Mutational analysis of a minibinder against Chlamydiota FAD synthase

A loop phenylalanine, set between an isoleucine and a proline with several lysines nearby, marks the target site on FAD synthase from Chlamydiota. The binder is a helical protein of 83 residues.

Target sequence: MKILNFASDFKKVIFPCNITIGVFDGLHLGHRLILKKLKEKKGLSIVITFENHPLDILNPEIKIKTIYNLDEKLELLKSFDIDMVVLIKFSKKFASLSYLDFLKELKNRFAFKYLVVGDDVKIGKNQEGNKDKIKSLENVLDFKTEFIEKVKYENKVISSNWIRELIDEKNYSLVSKLLNKKVKKWQKINQLISLAE

Starting binder: MDRFDRLVKRMARLIARVDKDDGDLFEIIANKMKNSNYTPEEFKKYMLPFVESLIRDHDISRRQRREIRRLLRELVEAFRRSQ

Predicted starting complex, target first:
Amino acid sequence: MKILNFASDFKKVIFPCNITIGVFDGLHLGHRLILKKLKEKKGLSIVITFENHPLDILNPEIKIKTIYNLDEKLELLKSFDIDMVVLIKFSKKFASLSYLDFLKELKNRFAFKYLVVGDDVKIGKNQEGNKDKIKSLENVLDFKTEFIEKVKYENKVISSNWIRELIDEKNYSLVSKLLNKKVKKWQKINQLISLAE
Amino acid sequence: MDRFDRLVKRMARLIARVDKDDGDLFEIIANKMKNSNYTPEEFKKYMLPFVESLIRDHDISRRQRREIRRLLRELVEAFRRSQ
């Protein structure tokens, strides 16, 4: 799996490829459906994600505790046979980038055919790049989008926030189900869940 | 490991001496094509421009250019046999 930095000047990928964009904190069953649909496309599978959490910049008072650190997230993405990961350092400067300018930059670096994202997607400045806005750019920027419905467990939407709440409640049995991973007892210190031994 | 896999690794190392990211990209793309439904014609279609742009954009010796082009021809033939 190749890891590229969004800020670096790497060679344009002209080989057929498909992308997804997300925080992917926890790589829970909802994220895994997105990755599955991405990999079903012919060409390279490319994950655009962040090395830090966007809330650390946008609302630092929350003091978000990520489900996995960066190294753990990258190891999981590698285990899904993802071809490439593009890491973005989320900053106030990046947060000011419009969804249009962001998608133009991605199209300039990757000749992608499909963008595969959740149907609740929000990208770019002030989270203005929603489903309808992204769809309006398909012809102008020459790509197609697949929007993925949220995954539910017992009629509740699976989310990173819910998983963080379950970790705080020490409900590690349910966390393991939502992450599709075994939880080891010694890794329960407020944030980390990893593979069973 | 078959002949195609050995040639991909050899080519990727040779390219990586010129540009590490291009060496890694070559290997990823070549392996992706082998493990997917690509034809030998499609393999050449994507890998020939990649190699030629590398040769054009870098100060590569005449000997190294000949070796890279020779390895690409061997790779196309090995891809055909691996199908």

All structures and effects on binding are computed estimates, not measurements.

At the start, binder helices 2 and 3 and the loop between them surround target Phe15, while binder aspartates pair with target Lys2 and Lys11. Each trial mutates the parent, meaning the best binder so far.

Trial 1. In the variant with aspartate 22 to leucine and isoleucine 29 to lysine, the predicted hold on the target is far weaker. In the parent, Asp22 lies against target Lys11 and Ile29 against target Phe15. The variant cannot be placed reliably. Burying a charge beside the phenyl ring is a plausible cost, but the two mutations are not separated.

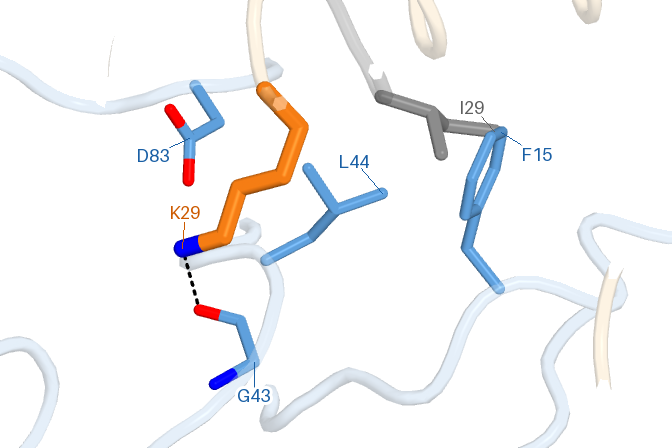
Isoleucine 29 to lysine, with the old side chain gray, the new one orange, and target Phe15, Leu44 and Asp83 blue. Each close-up shows one of several predicted models, with close polar atoms joined by dashes; some don't hold up in repeat predictions, and the text doesn't count them.

Trial 2. When it comes to aspartate 24 to asparagine, predicted binding gets worse. Asp24, on helix 2, forms a salt bridge with target Lys2. Asparagine keeps the size but removes the charge, so the charge probably matters, although the variant's position on the target is uncertain.

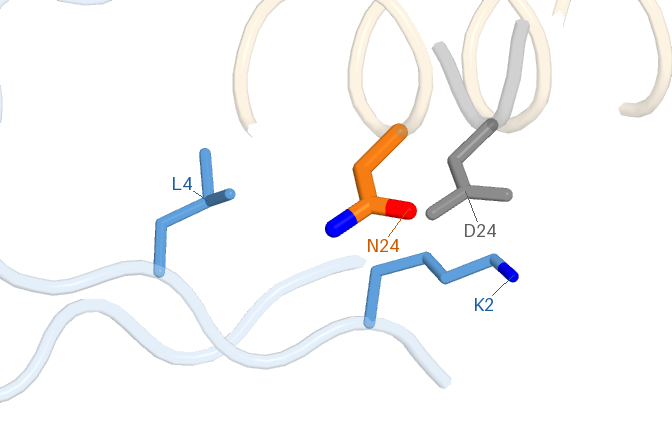
Aspartate 24 to asparagine, with target Lys2 and Leu4.

Trial 3. Tyrosine 46 to arginine with aspartate 57 to glutamate seems unfavorable to modelled binding. On the parent's helix 3, Tyr46 rests on target Phe15 and Pro16, and Asp57 pairs with target Lys11. No dependable complex emerges. Arginine may suit the nonpolar rings poorly, or the longer acid may misalign the salt bridge.

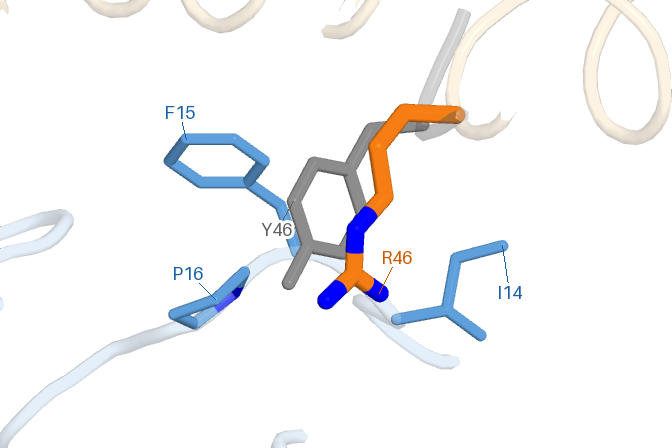
Tyrosine 46 to arginine, with target Ile14, Phe15 and Pro16.

Trial 4. With isoleucine 29 to methionine and lysine 32 to arginine, the binder's predicted hold is about unchanged, and the parent stays. Met29 keeps target Phe15 and adds target Pro16 and Leu44. Arg32 retains the salt bridge to target Asp83 and also bonds to target Asp81, but lacks the lysine's packing on target Leu44. Binder Met33, Tyr38 and Tyr46 leave target Phe15 as binder Met47 reaches it, so gains and losses may cancel.

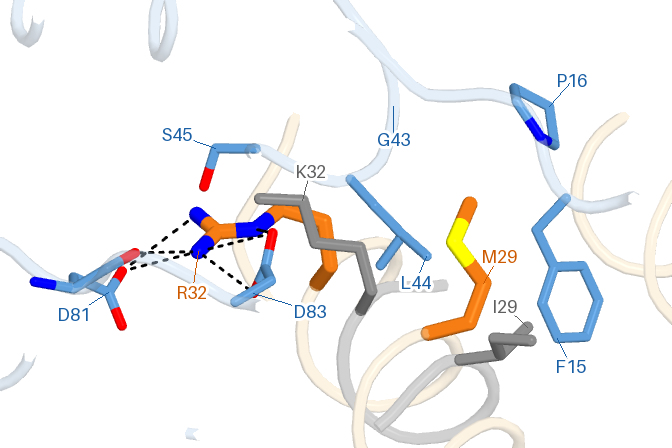
Lysine 32 to arginine and isoleucine 29 to methionine, with target Phe15, Pro16, Leu44, Asp81 and Asp83.

Trial 5. For isoleucine 28 to valine with lysine 32 to leucine, computed binding gets much worse. The parent's Ile28 touches target Lys2, while its Lys32 lies along target Leu44 and pairs with target Asp83. Valine has less reach and leucine cannot form the salt bridge. Either could be responsible, and the new contacts are too uncertain to read.

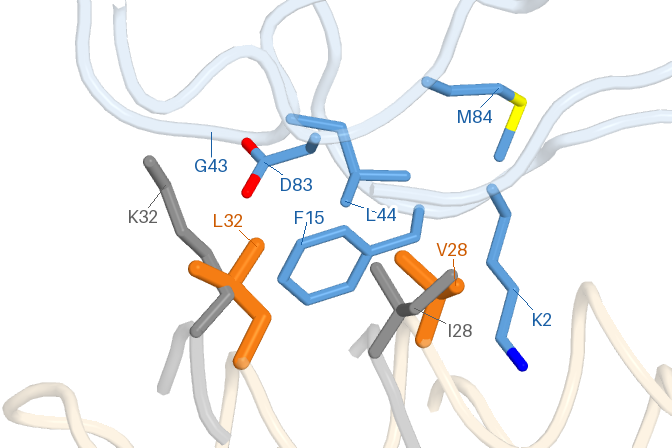
Lysine 32 to leucine and isoleucine 28 to valine, with target Lys2, Leu44, Asp83 and Met84.

Trial 6. Serine 53 to glutamine, placed in the parent, seems favorable to predicted binding and is carried forward. Ser53, on helix 3, hydrogen bonds to target Lys11, whereas Gln53 only grazes target Lys11 and Ile14. Binder Asp22 gains a salt bridge to that lysine, so the benefit may be indirect.

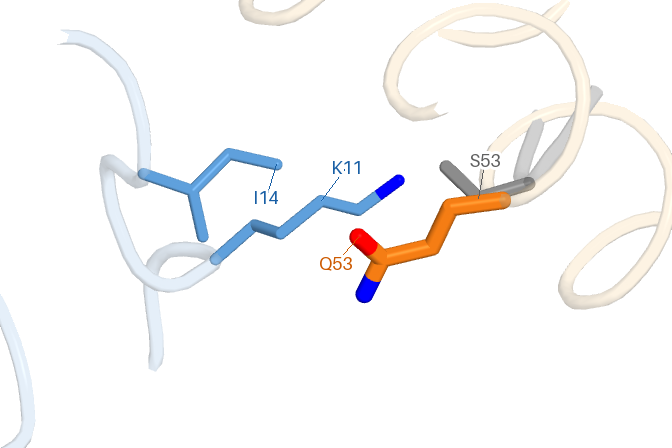
Serine 53 to glutamine, with target Lys11 and Ile14.

Trial 7. In the variant with asparagine 37 to serine and histidine 58 to tyrosine, both in loops, the modelled hold is weaker. The backbone of Asn37 hydrogen bonds to target Lys42, which Ser37 hardly reaches. His58 has no stable partner, while Tyr58 leans on target Lys11, and binder Asp22 gains a hydrogen bond to that lysine's backbone. The loss at position 37 may outweigh these gains.

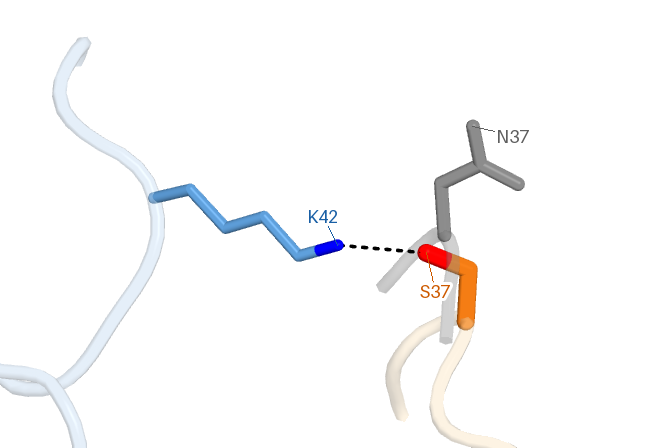
Asparagine 37 to serine, with target Lys42.

Trial 8. When it comes to isoleucine 29 to alanine with glutamine 53 to leucine, predicted binding gets better, and both are kept. Ala29 still meets target Phe15, and Leu53 only brushes target Ile14. Binder Leu25 gains target Val13 and Phe15, and binder Met47 also reaches that ring, although binder Tyr38 leaves it and binder Asp57 loses its salt bridge. The smaller alanine may let its neighbors settle around the ring.

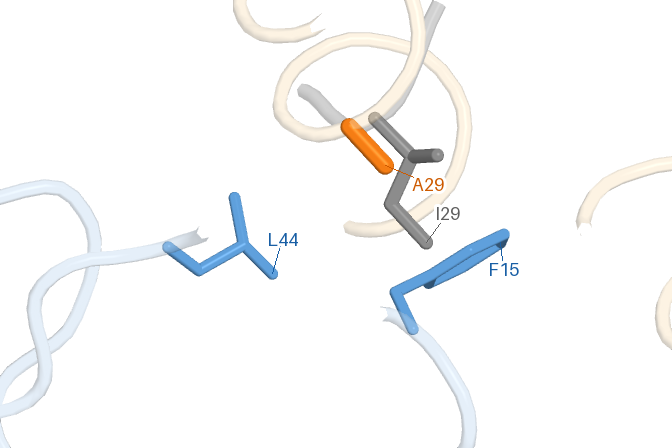
Isoleucine 29 to alanine, with target Phe15 and Leu44.

Trial 9. Methionine 33 to alanine appears strongly unfavorable to computed binding. Met33, on helix 2, only skims target Phe15 and Pro16, and Ala33 makes no lasting contact. So small a loss does not explain the result, and the methionine may instead support the binder's own packing.

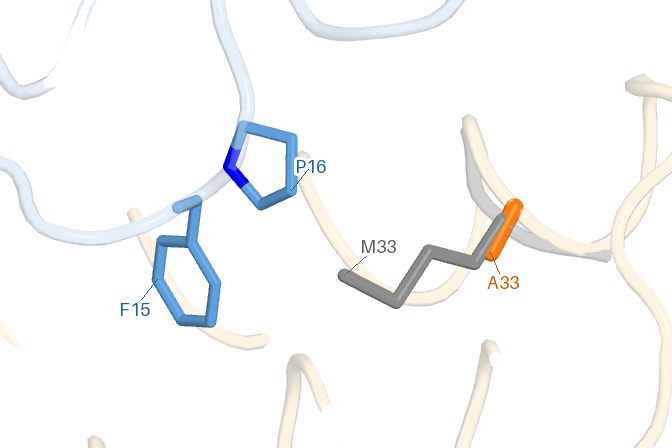
Methionine 33 to alanine, with target Phe15 and Pro16.

Trial 10. With proline 49 to alanine and arginine 63 to alanine, the predicted hold is stronger, and the variant becomes the parent. Position 49 grazes target Ile14 before and after, and position 63, on helix 4, has no regular target contact in either form. Binder Leu53 now sits against target Ile14. Removing a proline may regularize helix 3, though neither mutation is tested alone.

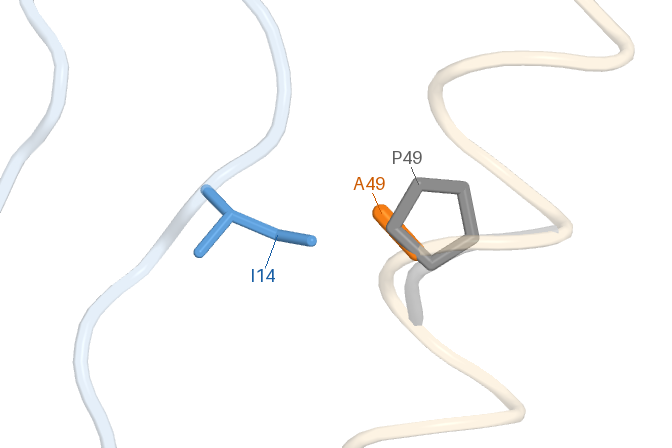
Proline 49 to alanine, with target Ile14.

Trial 11. For leucine 25 to arginine with phenylalanine 50 to glutamine, modelled binding gets much worse. Leu25 covers target Val13 and Phe15, whereas Arg25 hydrogen bonds to the backbone of target Lys11 and Lys12. Phe50 covers target Ile14 and Phe15, whereas Gln50 scarcely meets the isoleucine. The new polar bonds apparently cannot replace the hydrophobic packing.

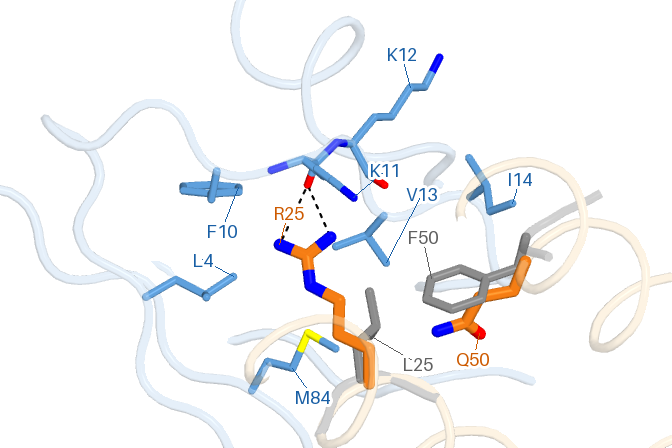
Leucine 25 to arginine and phenylalanine 50 to glutamine, with target Lys11, Lys12, Val13 and Ile14.

Trial 12. Tyrosine 46 to aspartate with histidine 58 to glutamate seems highly unfavorable to predicted binding. In this parent, Tyr46 rests on target Phe15 and Pro16, and His58 hydrogen bonds to target Lys11. As in trial 3, no reliable arrangement is found. This suggests that charge suits position 46 poorly, although both trials include a second mutation.

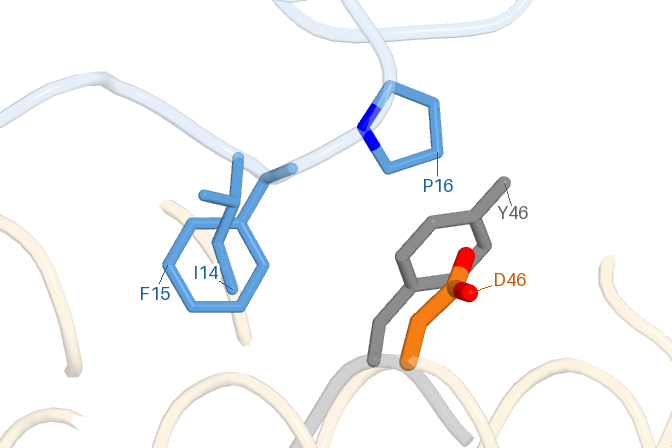
Tyrosine 46 to aspartate, laid onto the parent's pose, with target Ile14, Phe15 and Pro16.

Trial 13. In the variant with alanine 29 to phenylalanine and tyrosine 38 to methionine, the computed hold is far weaker. Phe29 extends beyond target Phe15 to target Pro16 and Leu44, but binder Leu25 loses target Phe15. Met38 loosens the tyrosine's contacts with target Pro16 and Lys42 and lacks its hydrogen bond to the backbone of target Gly43. Binder Asn37 also loses its bond to target Lys42. Crowding and a loosened loop may both contribute.

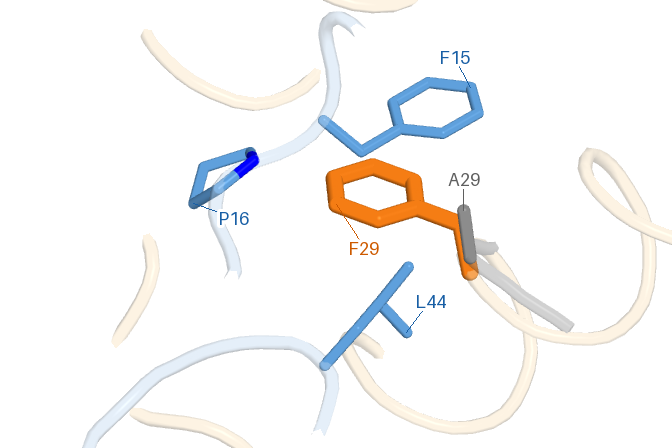
Alanine 29 to phenylalanine, with target Phe15, Pro16 and Leu44.

Trial 14. As for aspartate 21 to glutamate with glutamate 42 to proline, predicted binding gets much worse. Glu21 keeps the salt bridge to target Lys2 but loses the aspartate's close packing there. Pro42 gives up the glutamate's salt bridge to target Lys42 and might also alter helix 3. Either mutation could account for the decline.

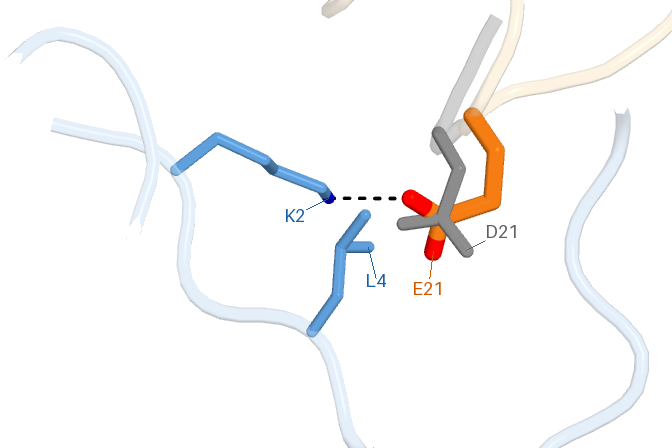
Aspartate 21 to glutamate, with target Lys2 and Leu4.

Trial 15. Leucine 25 to isoleucine with histidine 58 to tyrosine appears favorable to modelled binding, and both pass into the parent. Leu25 contacts target Val13 and Phe15, and Ile25 adds target Leu4, Phe10 and Met84. Tyr58 replaces a hydrogen bond to target Lys11 with packing, and binder Asp22 trades its salt bridge for a bond to that lysine's backbone. Isoleucine's branching may fit the hydrophobic patch better. Tyr58 also occurs in the unsuccessful trial 7, so its share is unclear.

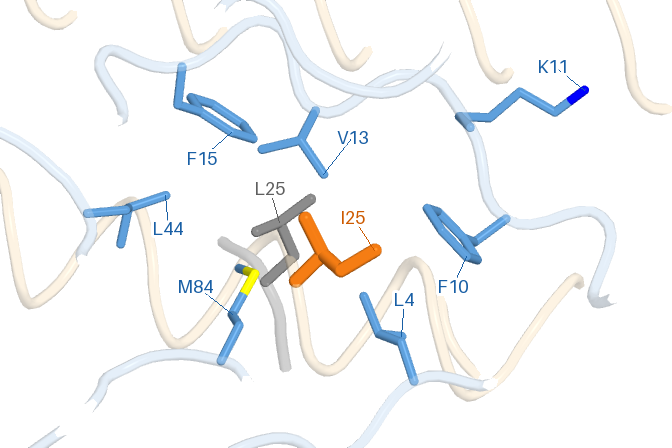
Leucine 25 to isoleucine, with target Leu4, Phe10, Val13, Phe15 and Met84.

Trial 16. With alanine 29 to valine and tyrosine 38 to alanine, the binder's predicted hold is far weaker. Val29 still touches target Phe15, but binder Ile25 no longer does. Ala38 loses the tyrosine's contacts with target Pro16 and Lys42. As in trial 13, extra bulk at position 29 and loss of the tyrosine are both plausible causes.

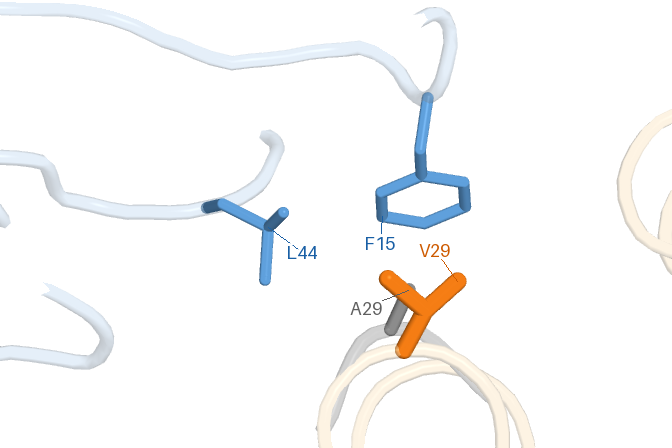
Alanine 29 to valine, with target Phe15 and Leu44.

Trial 17. When it comes to isoleucine 28 to leucine with phenylalanine 50 to leucine, computed binding gets much worse. Position 28 shifts from target Lys2 and Met84 to target Leu44 and Asp83. Phe50 spans target Lys11, Ile14 and Phe15, of which Leu50 keeps only the last. Binder Tyr46 and Leu53 also leave target Ile14, and binder Asp57 loses its salt bridge. Shape seems to matter as well as hydrophobicity.

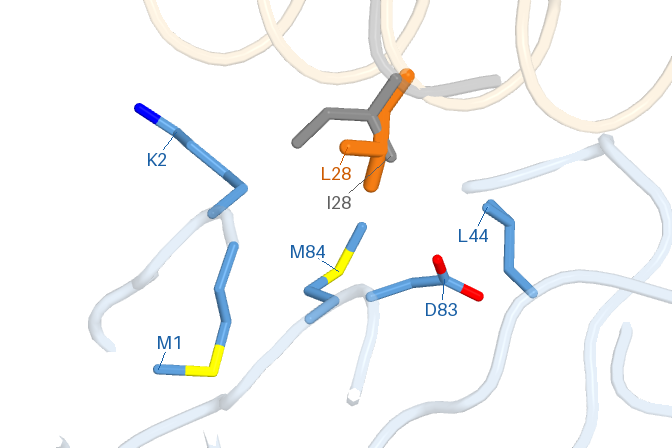
Isoleucine 28 to leucine, with target Lys2, Leu44, Asp83 and Met84.

The best design comes from trial 15 and differs from the start by Ile25, Ala29, Ala49, Leu53, Tyr58 and Ala63. Its interface is modelled with confidence, and its predicted binding is far better than that of the starting binder.

Final binder: MDRFDRLVKRMARLIARVDKDDGDIFEIAANKMKNSNYTPEEFKKYMLAFVELLIRDYDISRAQRREIRRLLRELVEAFRRSQ

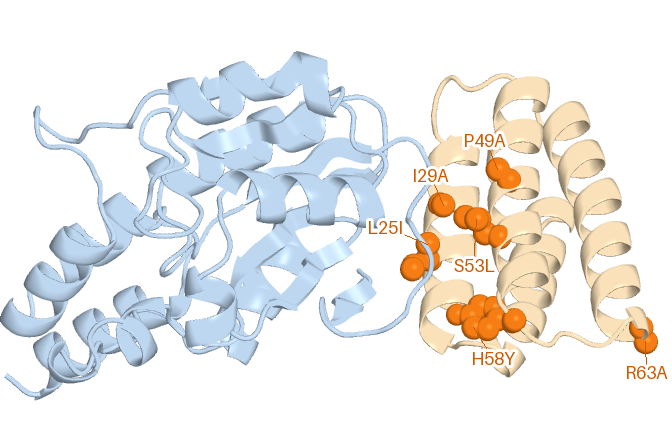
The final complex, with the target pale blue, the binder pale orange, and side chains that differ from the start as orange spheres.

The predictions favor a closely fitted hydrophobic center around target Val13, Ile14, Phe15 and Pro16. The binder supplies a branched nonpolar side chain at 25, a small one at 29, isoleucine at 28 and aromatic rings at 38, 46 and 50, supported by Met33, Met47 and Leu53 and a helix 3 without proline. At the rim they favor complementary charge: binder Asp21 and Asp24 for target Lys2, binder Asp57 for target Lys11, and binder Lys32 for target Asp83. Binder Asp22 and Tyr58 further enclose target Lys11, and binder Asn37 ties its loop to target Lys42.

Single mutations argue against neutralizing binder Asp24 or truncating binder Met33. Paired mutations argue, less directly, against charged or polar replacements in the hydrophobic center, enlarging Ala29, removing the binder's aromatic rings, and giving up the charges at binder positions 32 and 42.